# A nanobody against a DUF4440 protein, swap by swap

Our target is a DUF4440 domain-containing protein from Rhodobacterales: MALSGIEKLNVWQKAFSTGDTSEVANMLDEDYVFESTEGNNETKSEVLGWVAEGGHSIGDFKIYHEDDNVICGRHSYKQEGEPEWQVMFFARFENNKCKFWKVHGGVKN

Our starting nanobody, numbered sequentially along its chain: DVQLQASGGGSVQAGGSLRLSCVASQNIFSTESVGWYRQVPGSQRERVALIAQEYIEYAGSVEGRFTISRDNAKNSIYLQMNNLKPEDSAVYYCRAALYRTYWGQGTQVTVSS

Structure prediction before any mutation:
């Protein structure tokens, strides 16, 4: 059963906050690519590696568009001892697996 | 695949100055949270200074004495350390992070009384 865009963001939130990457790993295709604000690409194993460190959170979700293959929206991003960030994102899905996730972030007011 | 290289450490007398540099192999300092950390043996690393876009923060113990700066054209950040004290002696590390964390190899700062 396909997850909604908000449910997909909650899968990420659980992984960021706890370091338990099992659910997010099931959501990601083996050829998954994450693209940072600077345009640097990271593989599935690299992303799961730093997500597993835990201690991060995302919130304030807003979905601007979703269909069977694409979600885009925004969320906040927090890490202890850091200012809060606002993040815009675009993600592509194929066969209910995430193939690509692009973010662009900035420090929130 | 991103490499950070820290340099500029050394030995100085108390009251002296040093300037640390950290160079990244790719453009990551322009939007990432970037900073300097220090560690003495047996302790956890402590954050000394942070830049996140236009937000700047210092540890209270160094405020007024240390200045962090960024030169995006050179993929570099710097730490100007003035009025150094023996308790500033440590290995200093540069760090960049928003999601993935990158650490430089440390550079030793030793301040003699």
């Amino acid at each position: 059963m396909a997850l909604s865009g908000i449910e997909k963001l909650n899968v990420w939130q659980k992984a960021f906050s706890t370091g338990d990457t099992s659910e997010v790993a099931n959501m990601l295709d083996e050829d998954y690519v994450f693209e940072s604000t600077e345009g640097n690409n990271e593989t599935k194993s690299e992303v799961l590696g730093w997500v597993a460190e835990g201690g991060h959170s995302i919130g304030d979700f807003k979905i601007y568009h979703e269909d069977d293959n694409v979600i885009c929206g925004r969320h906040s991003y927090k890490q202890e001892g850091e200012p809060e960030w606002q993040v815009m994102f675009f993600a592509r899905f194929e066969n209910n697996k995430c193939k690509f996730w692009k973010v662009h972030g900035g420090v929130k007011n | 695949d991103v490499q950070l290289q820290a340099s500029g450490g050394g030995s100085v007398q108390a009251g002296g100055s040093l300037r640390l540099s950290c160079v990244a192999s790719q453009n990551i300092f322009s939007t990432e949270s970037v900073g300097w950390y220090r560690q003495v043996p047996g302790s956890q690393r402590e954050r000394v200074a942070l830049i996140a876009q236009e937000y700047i923060e210092y540890a209270g113990s160094v405020e007024g004495r240390f200045t962090i700066s960024r030169d995006n054209a050179k993929n570099s950040i710097y730490l100007q350390m003035n009025n150094l004290k023996p308790e500033d002696s440590a290995v200093y590390y540069c760090r960049a992070a928003l999601y993935r964390t990158y650490w430089g190899q440390g550079t030793q700062v030793t301040v003699s009384s």

Every structure and binding effect here is computed, not measured.

## E32→M

We begin in the binder's CDR1 with E32→M, which is predicted to help binding. The glutamate sat beside the target's loop residue E38, acid against acid. Methionine gives up a backbone hydrogen bond but still packs there, so the gain probably comes from relieving repulsion. This becomes our working design.

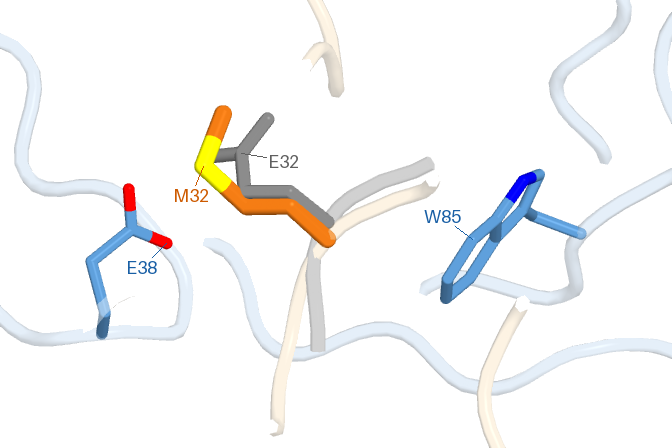
E32→M near target E38 and W85, with the old side chain gray, the new one orange and target residues blue. In every panel, a dashed line is a polar contact in that particular model; the description keeps to bonds found in a majority of the models.

## I28→S, S33→I and R95→L

With I28→S, S33→I and R95→L, the predicted outcome is a large loss. No reliable complex emerges. Binder I28 only grazed the target, but S33 and CDR3's R95 held target E82 by a hydrogen bond and a salt bridge. Hydrocarbon side chains can make neither, which may explain the result.

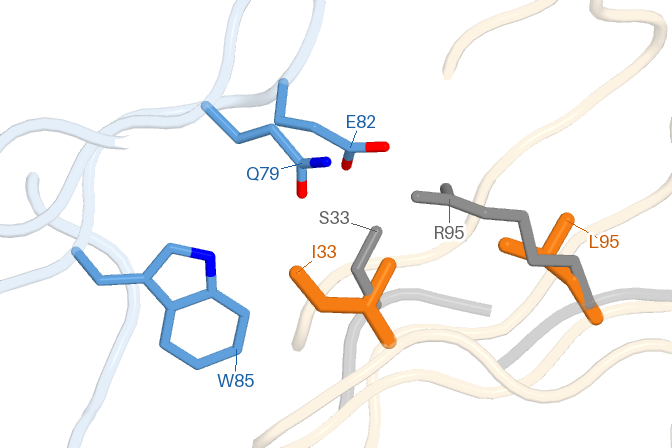
S33→I and R95→L, overlaid on the earlier pose, near target Q79, E82 and W85.

## A52→S and R100→K

Under A52→S and R100→K, modelled binding is far worse, with no dependable pose. CDR2's A52 hardly touched the target, while CDR3's R100 paired with target E46 and lay against W50. Lysine keeps the charge but lacks arginine's flat tip, a possible cause that we cannot separate from the serine.

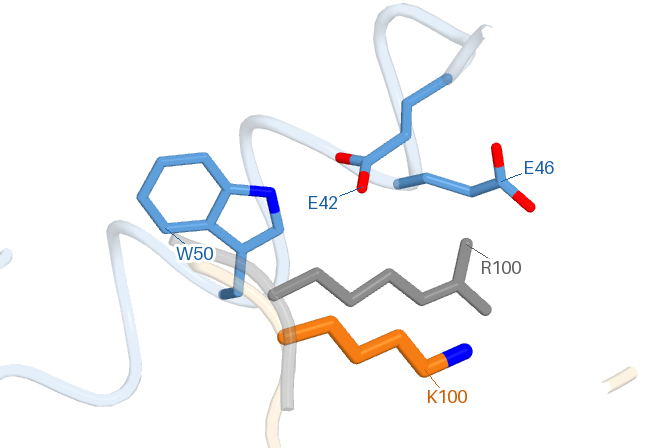
R100→K near target E42, E46 and W50.

## T31→S, M32→R and L50→Y

Together, T31→S, M32→R and L50→Y seem to help predicted binding. Serine keeps threonine's hydrogen bond to target E38, and arginine adds a salt bridge to that acid. In CDR2, leucine packed on target P83, whereas tyrosine packs on E82 and hydrogen-bonds to it. Both acids gain polar partners, a plausible benefit, and we carry all three swaps forward.

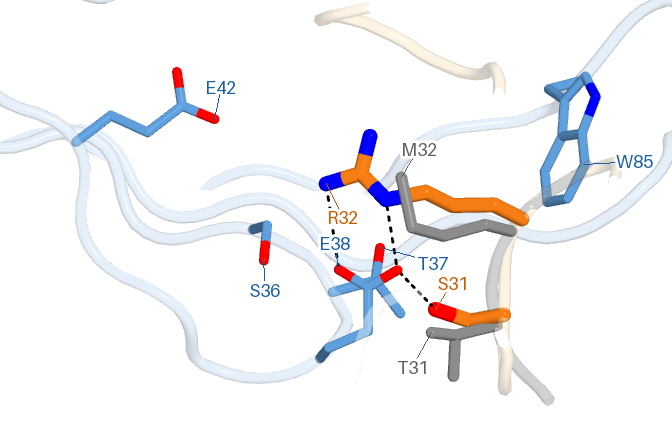
T31→S and M32→R near target T37, E38 and W85.

## I28→V and Y99→I

For I28→V with Y99→I, the computed outcome is a heavy loss. Binder position 28 stays on the fringe. CDR3's Y99 nestled among target F34, W50, Y77 and V103; isoleucine keeps W50 and Y77 but trades the others for F16. It still packs in this hydrophobic pocket, so the contacts don't readily explain such a drop.

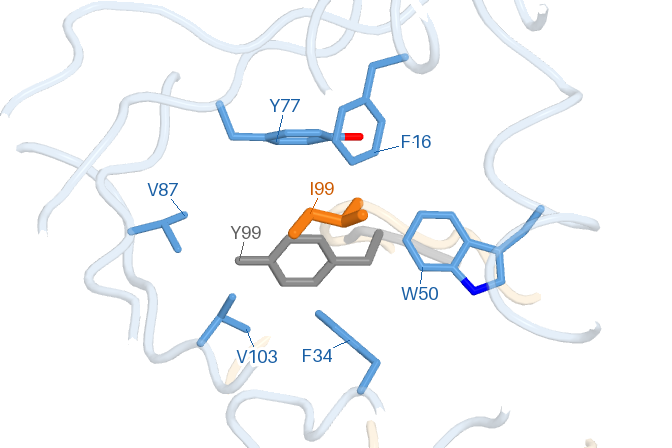
Y99→I among target F16, F34, W50, Y77 and V103.

## I28→V

Under I28→V alone, predicted binding is essentially unaffected, and we keep the working design. Either side chain merely brushes target E38 and N40. That points to Y99→I as the source of the previous loss, at least in that sequence.

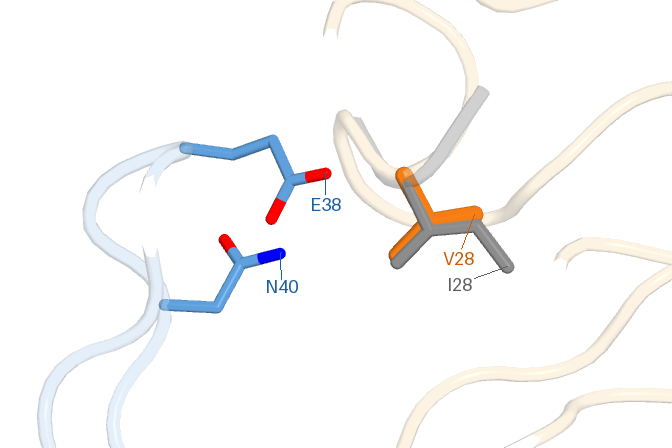
I28→V beside target E38 and N40.

## Y99→R and T101→E

The CDR3 pair Y99→R and T101→E is expected to hurt binding badly, and yields no trustworthy pose. Arginine would bring a charge into the hydrophobic pocket. Glutamate replaces a threonine that hydrogen-bonded to target Q79, and adds negative charge facing an acidic surface. Either could be responsible.

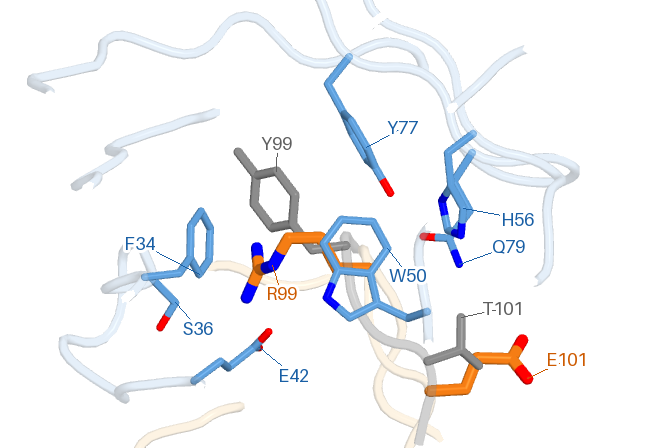
Y99→R and T101→E near target F34, W50, Y77 and Q79.

## L98→T and Y99→P

With L98→T and Y99→P, the modelled result is a steep loss, without a convincing complex. Binder L98 packed on target Y77 and W85, and threonine offers those rings less hydrocarbon. Proline removes the pocket-filling ring and constrains a backbone that hydrogen-bonded to target Y77. Both plausibly contribute.

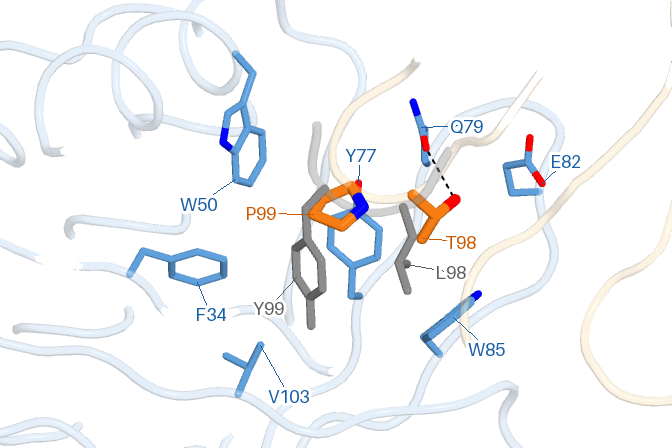
L98→T and Y99→P near target W50, Y77 and W85.

## S31→I

Under S31→I, computed binding is about the same. Isoleucine loses the hydrogen bond to target E38, keeps packing on T37 and E38, and reaches W85. Binder R47 and Q53 also lose hydrogen bonds. Perhaps the extra packing offsets all this; serine stays.

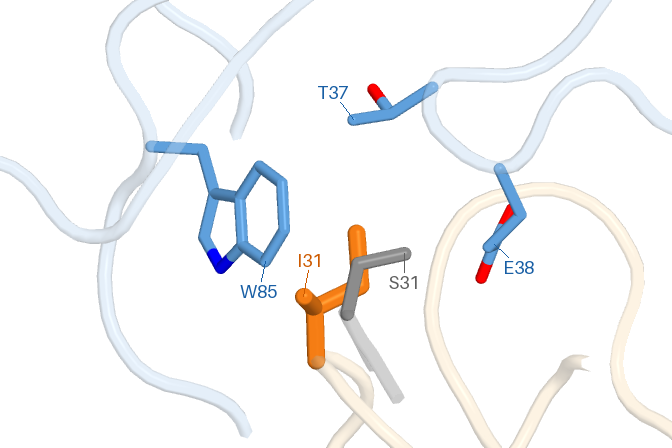
S31→I near target T37, E38 and W85.

## R32→H and Y50→F

R32→H with Y50→F seems to hurt predicted binding. Histidine makes a hydrogen bond to target E38 where arginine made a salt bridge. Phenylalanine packs on target E82 and P83 but has no hydroxyl to offer. Weaker polar pairing with these acids is a reasonable reading.

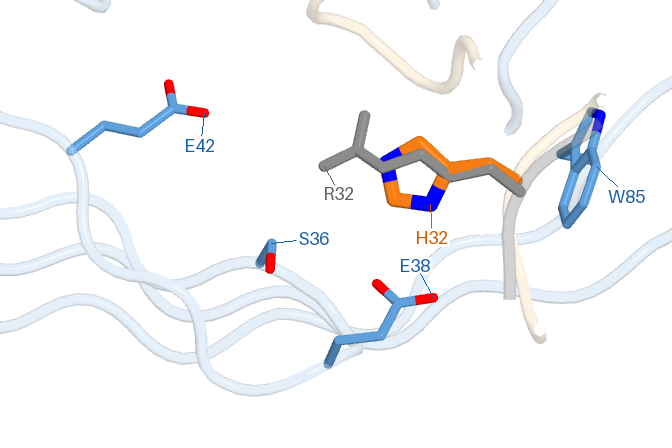
R32→H near target S36, E38 and E42.

## I28→N, R32→K and Y50→K

The forecast for I28→N, R32→K and Y50→K is a loss of binding. Binder N28 takes up contacts with target E38 and N40 as its neighbour N27 loses them. K50 gains a salt bridge to target E82, yet K32 scarcely reaches E38. Positive charge alone, it seems, may not replace arginine at 32.

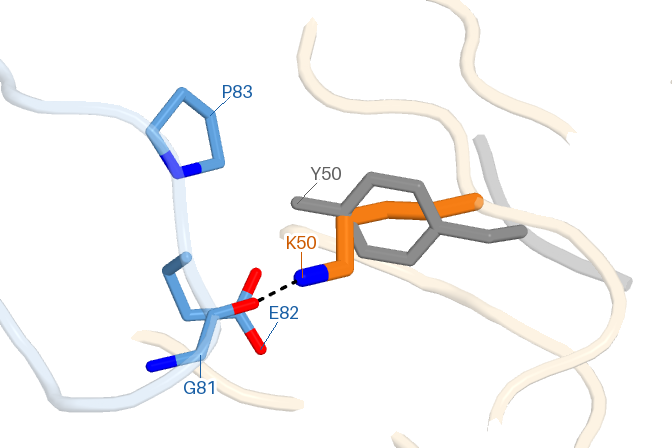
Y50→K beside target G81, E82 and P83.

## A97→V and R100→Q

Under A97→V and R100→Q, binding is predicted to be much worse. Valine packs on target E82, which alanine only skimmed. Glutamine keeps arginine's contact with target W50 and adds E42, while CDR1 loses some packing on E38. Removing a positive charge near acids might matter, but R100 had no salt bridge in this working design, so the cause is unclear.

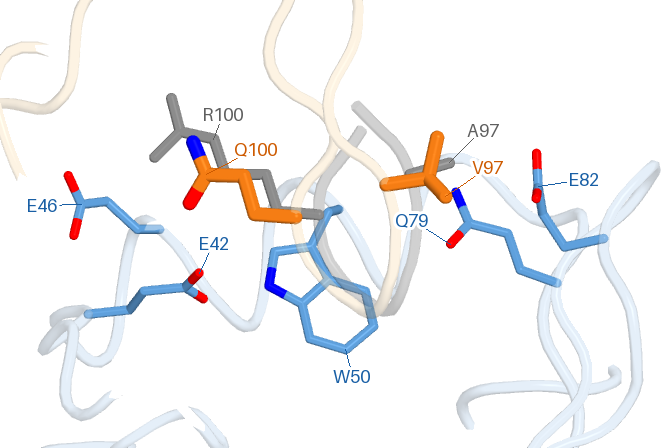
A97→V and R100→Q near target E42, W50 and E82.

## R32→Y and S33→G

R32→Y with S33→G is expected to hurt binding. Tyrosine packs on target E38 without the salt bridge, and glycine drops the hydrogen bond to target E82. Binder S30 and S31 pick up hydrogen bonds to E38, apparently not enough to compensate.

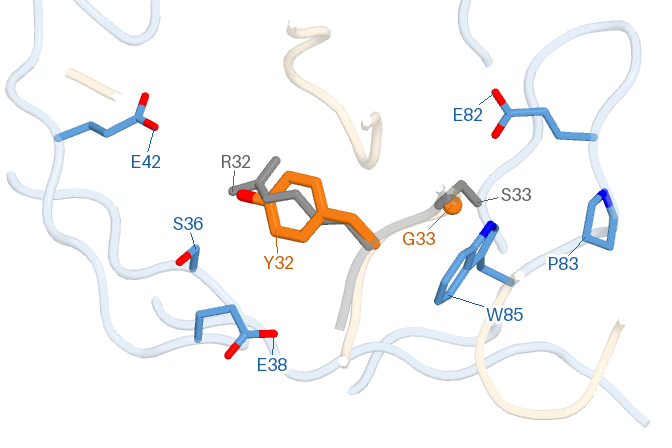
R32→Y and S33→G near target E38, E82 and W85.

## R32→N, Y50→K and Q53→M

For R32→N, Y50→K and Q53→M, the computed outcome is a large loss, with no credible pose. The swaps remove the salt bridge to target E38, the ring on E82, and the CDR2 amide that hydrogen-bonded to V107's backbone. We can't apportion the damage.

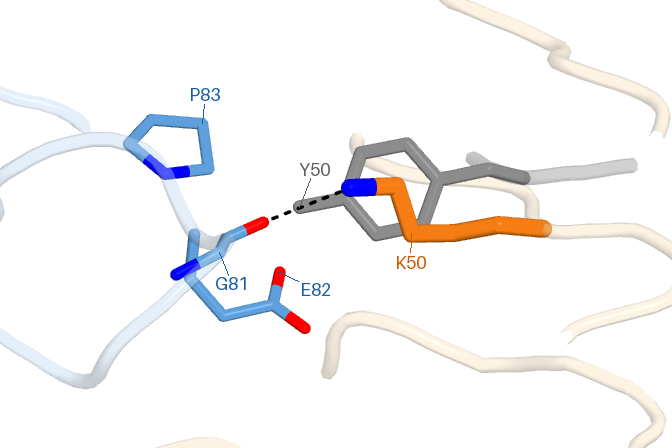
Y50→K near target G81, E82 and P83.

## I28→L and Y99→F

Under I28→L and Y99→F, modelled binding is better, and both enter the working design. Leucine remains peripheral. Phenylalanine keeps target W50, Y77 and V103, exchanging F34 for V87. The pocket may prefer a side chain without a hydroxyl, though that wasn't sufficient for isoleucine earlier, and neither swap is tested alone.

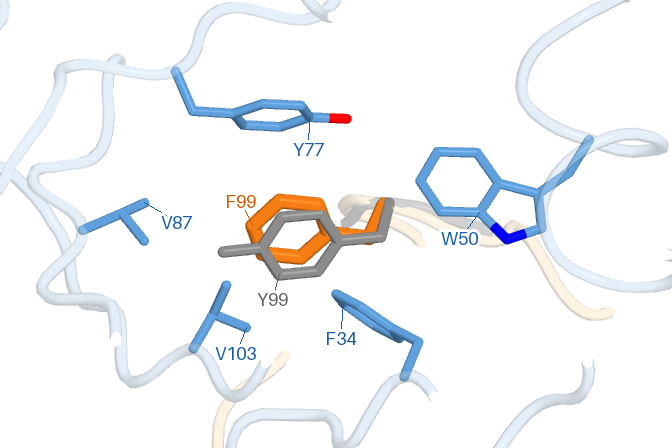
Y99→F among target F34, W50, Y77, V87 and V103.

## E57→Y and F99→I

E57→Y with F99→I is predicted to help binding, and we keep both. CDR2's position 57 makes no steady contact before or after. Binder I99 packs on target F16, W50, H56 and Y77, and its backbone hydrogen bond moves from Y77 to H56. Framework R47 gains a salt bridge to target E82, while binder S31, Y50 and L98 lose hydrogen bonds.

So why does isoleucine fare differently now? It sits differently, and the binder has shed a negative charge facing an acidic target. Either might matter; context evidently does.

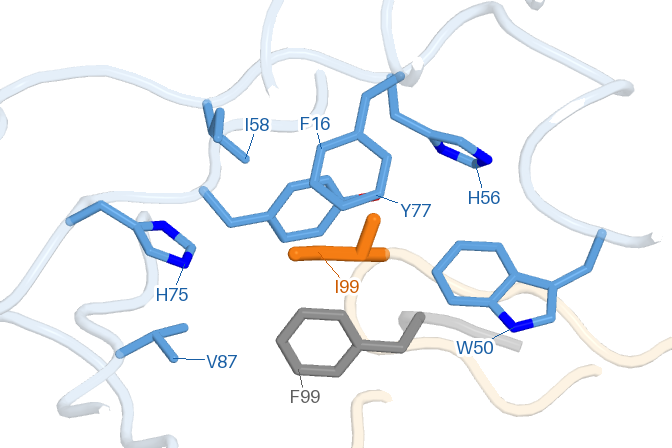
F99→I among target F16, W50, H56 and Y77.

## Q53→V

The predicted outcome of Q53→V is a severe loss, with no reliable pose. Glutamine packed on target V107 and hydrogen-bonded to that strand's backbone. Valine is shorter and has no polar group. Since this swap stands alone, it is good evidence that glutamine matters here.

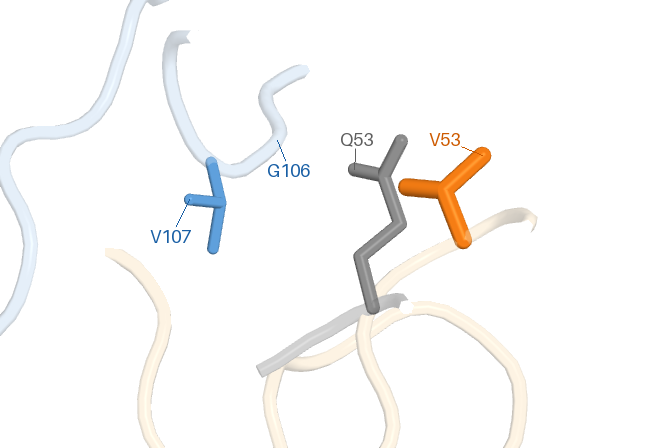
Q53→V beside target G106 and V107.

## Q53→M and R100→F

Under Q53→M and R100→F, expected binding is far worse, and the complex cannot be placed with confidence. Methionine has glutamine's reach but not its amide for target V107. Phenylalanine might pack on target W50, but cannot keep the salt bridge that R100 now makes with E42.

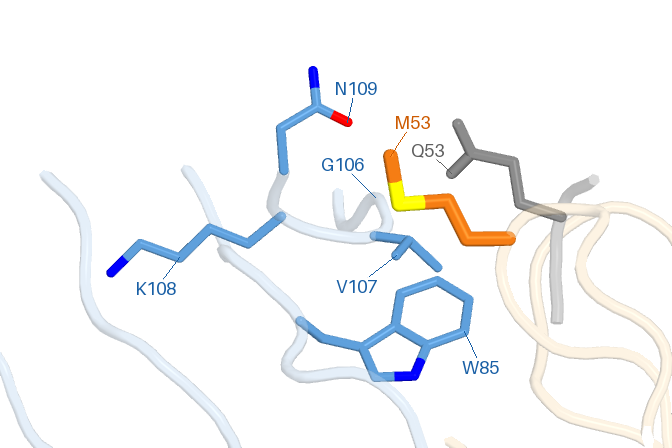
Q53→M, overlaid on the earlier pose, near target W85, G106 and V107.

## L98→I and R100→K

L98→I with R100→K is computed to hurt binding greatly, again leaving no dependable pose. Both look conservative. But isoleucine branches earlier, which may spoil the fit against target Y77 and W85, and lysine may not span E42 and W50 as arginine does.

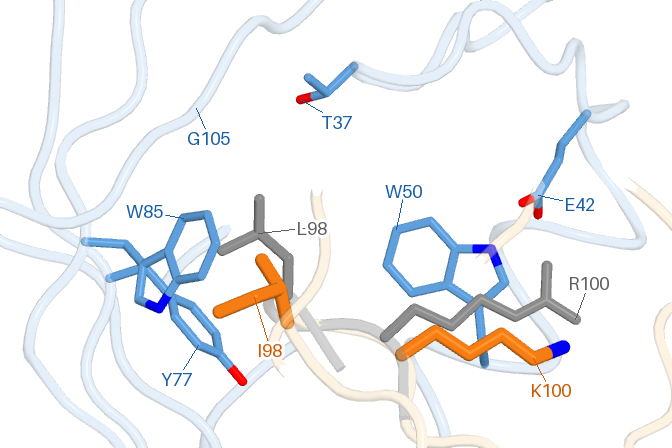
L98→I and R100→K near target E42, W50, Y77 and W85.

## What this target wants

Our best design carries I28→L, T31→S, E32→R, L50→Y, E57→Y and Y99→I. It is predicted to bind far better than the start, with moderate confidence in its interface.

Its sequence is: DVQLQASGGGSVQAGGSLRLSCVASQNLFSSRSVGWYRQVPGSQRERVAYIAQEYIYYAGSVEGRFTISRDNAKNSIYLQMNNLKPEDSAVYYCRAALIRTYWGQGTQVTVSS

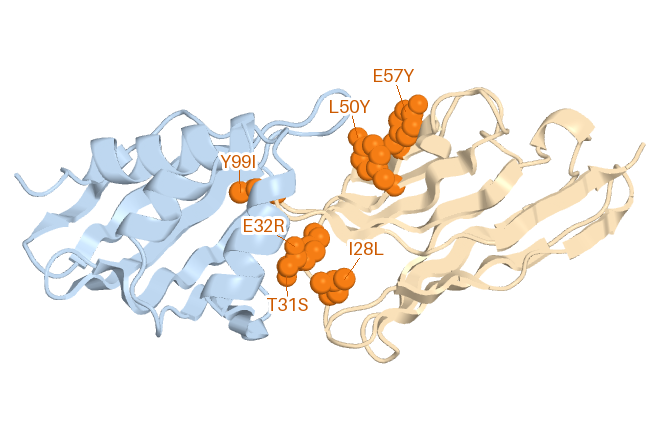
The final complex, with the target pale blue, the binder pale orange and side chains that differ from the start as orange spheres.

The predictions favor polar and positive partners for the target's acids: binder R32 for E38; S33, R47 and R95 for E82, with Y50 packed alongside; and R100 for E42 and neighbouring W50. They favor glutamine at 53 against the target's V107 backbone, leucine at 98 against Y77 and W85, and a hydrophobic residue at 99 in the pocket by W50 and Y77, whether phenylalanine or, in a suitable context, isoleucine. Binder positions 28 and 31 tolerate some variation.

They argue against an acid at 32 and against losing the amide at 53. More tentatively, since these swaps came with others, they disfavor charge or proline at 99, stripping E82 of its polar partners, and replacing L98, R32 or R100, even with a close relative.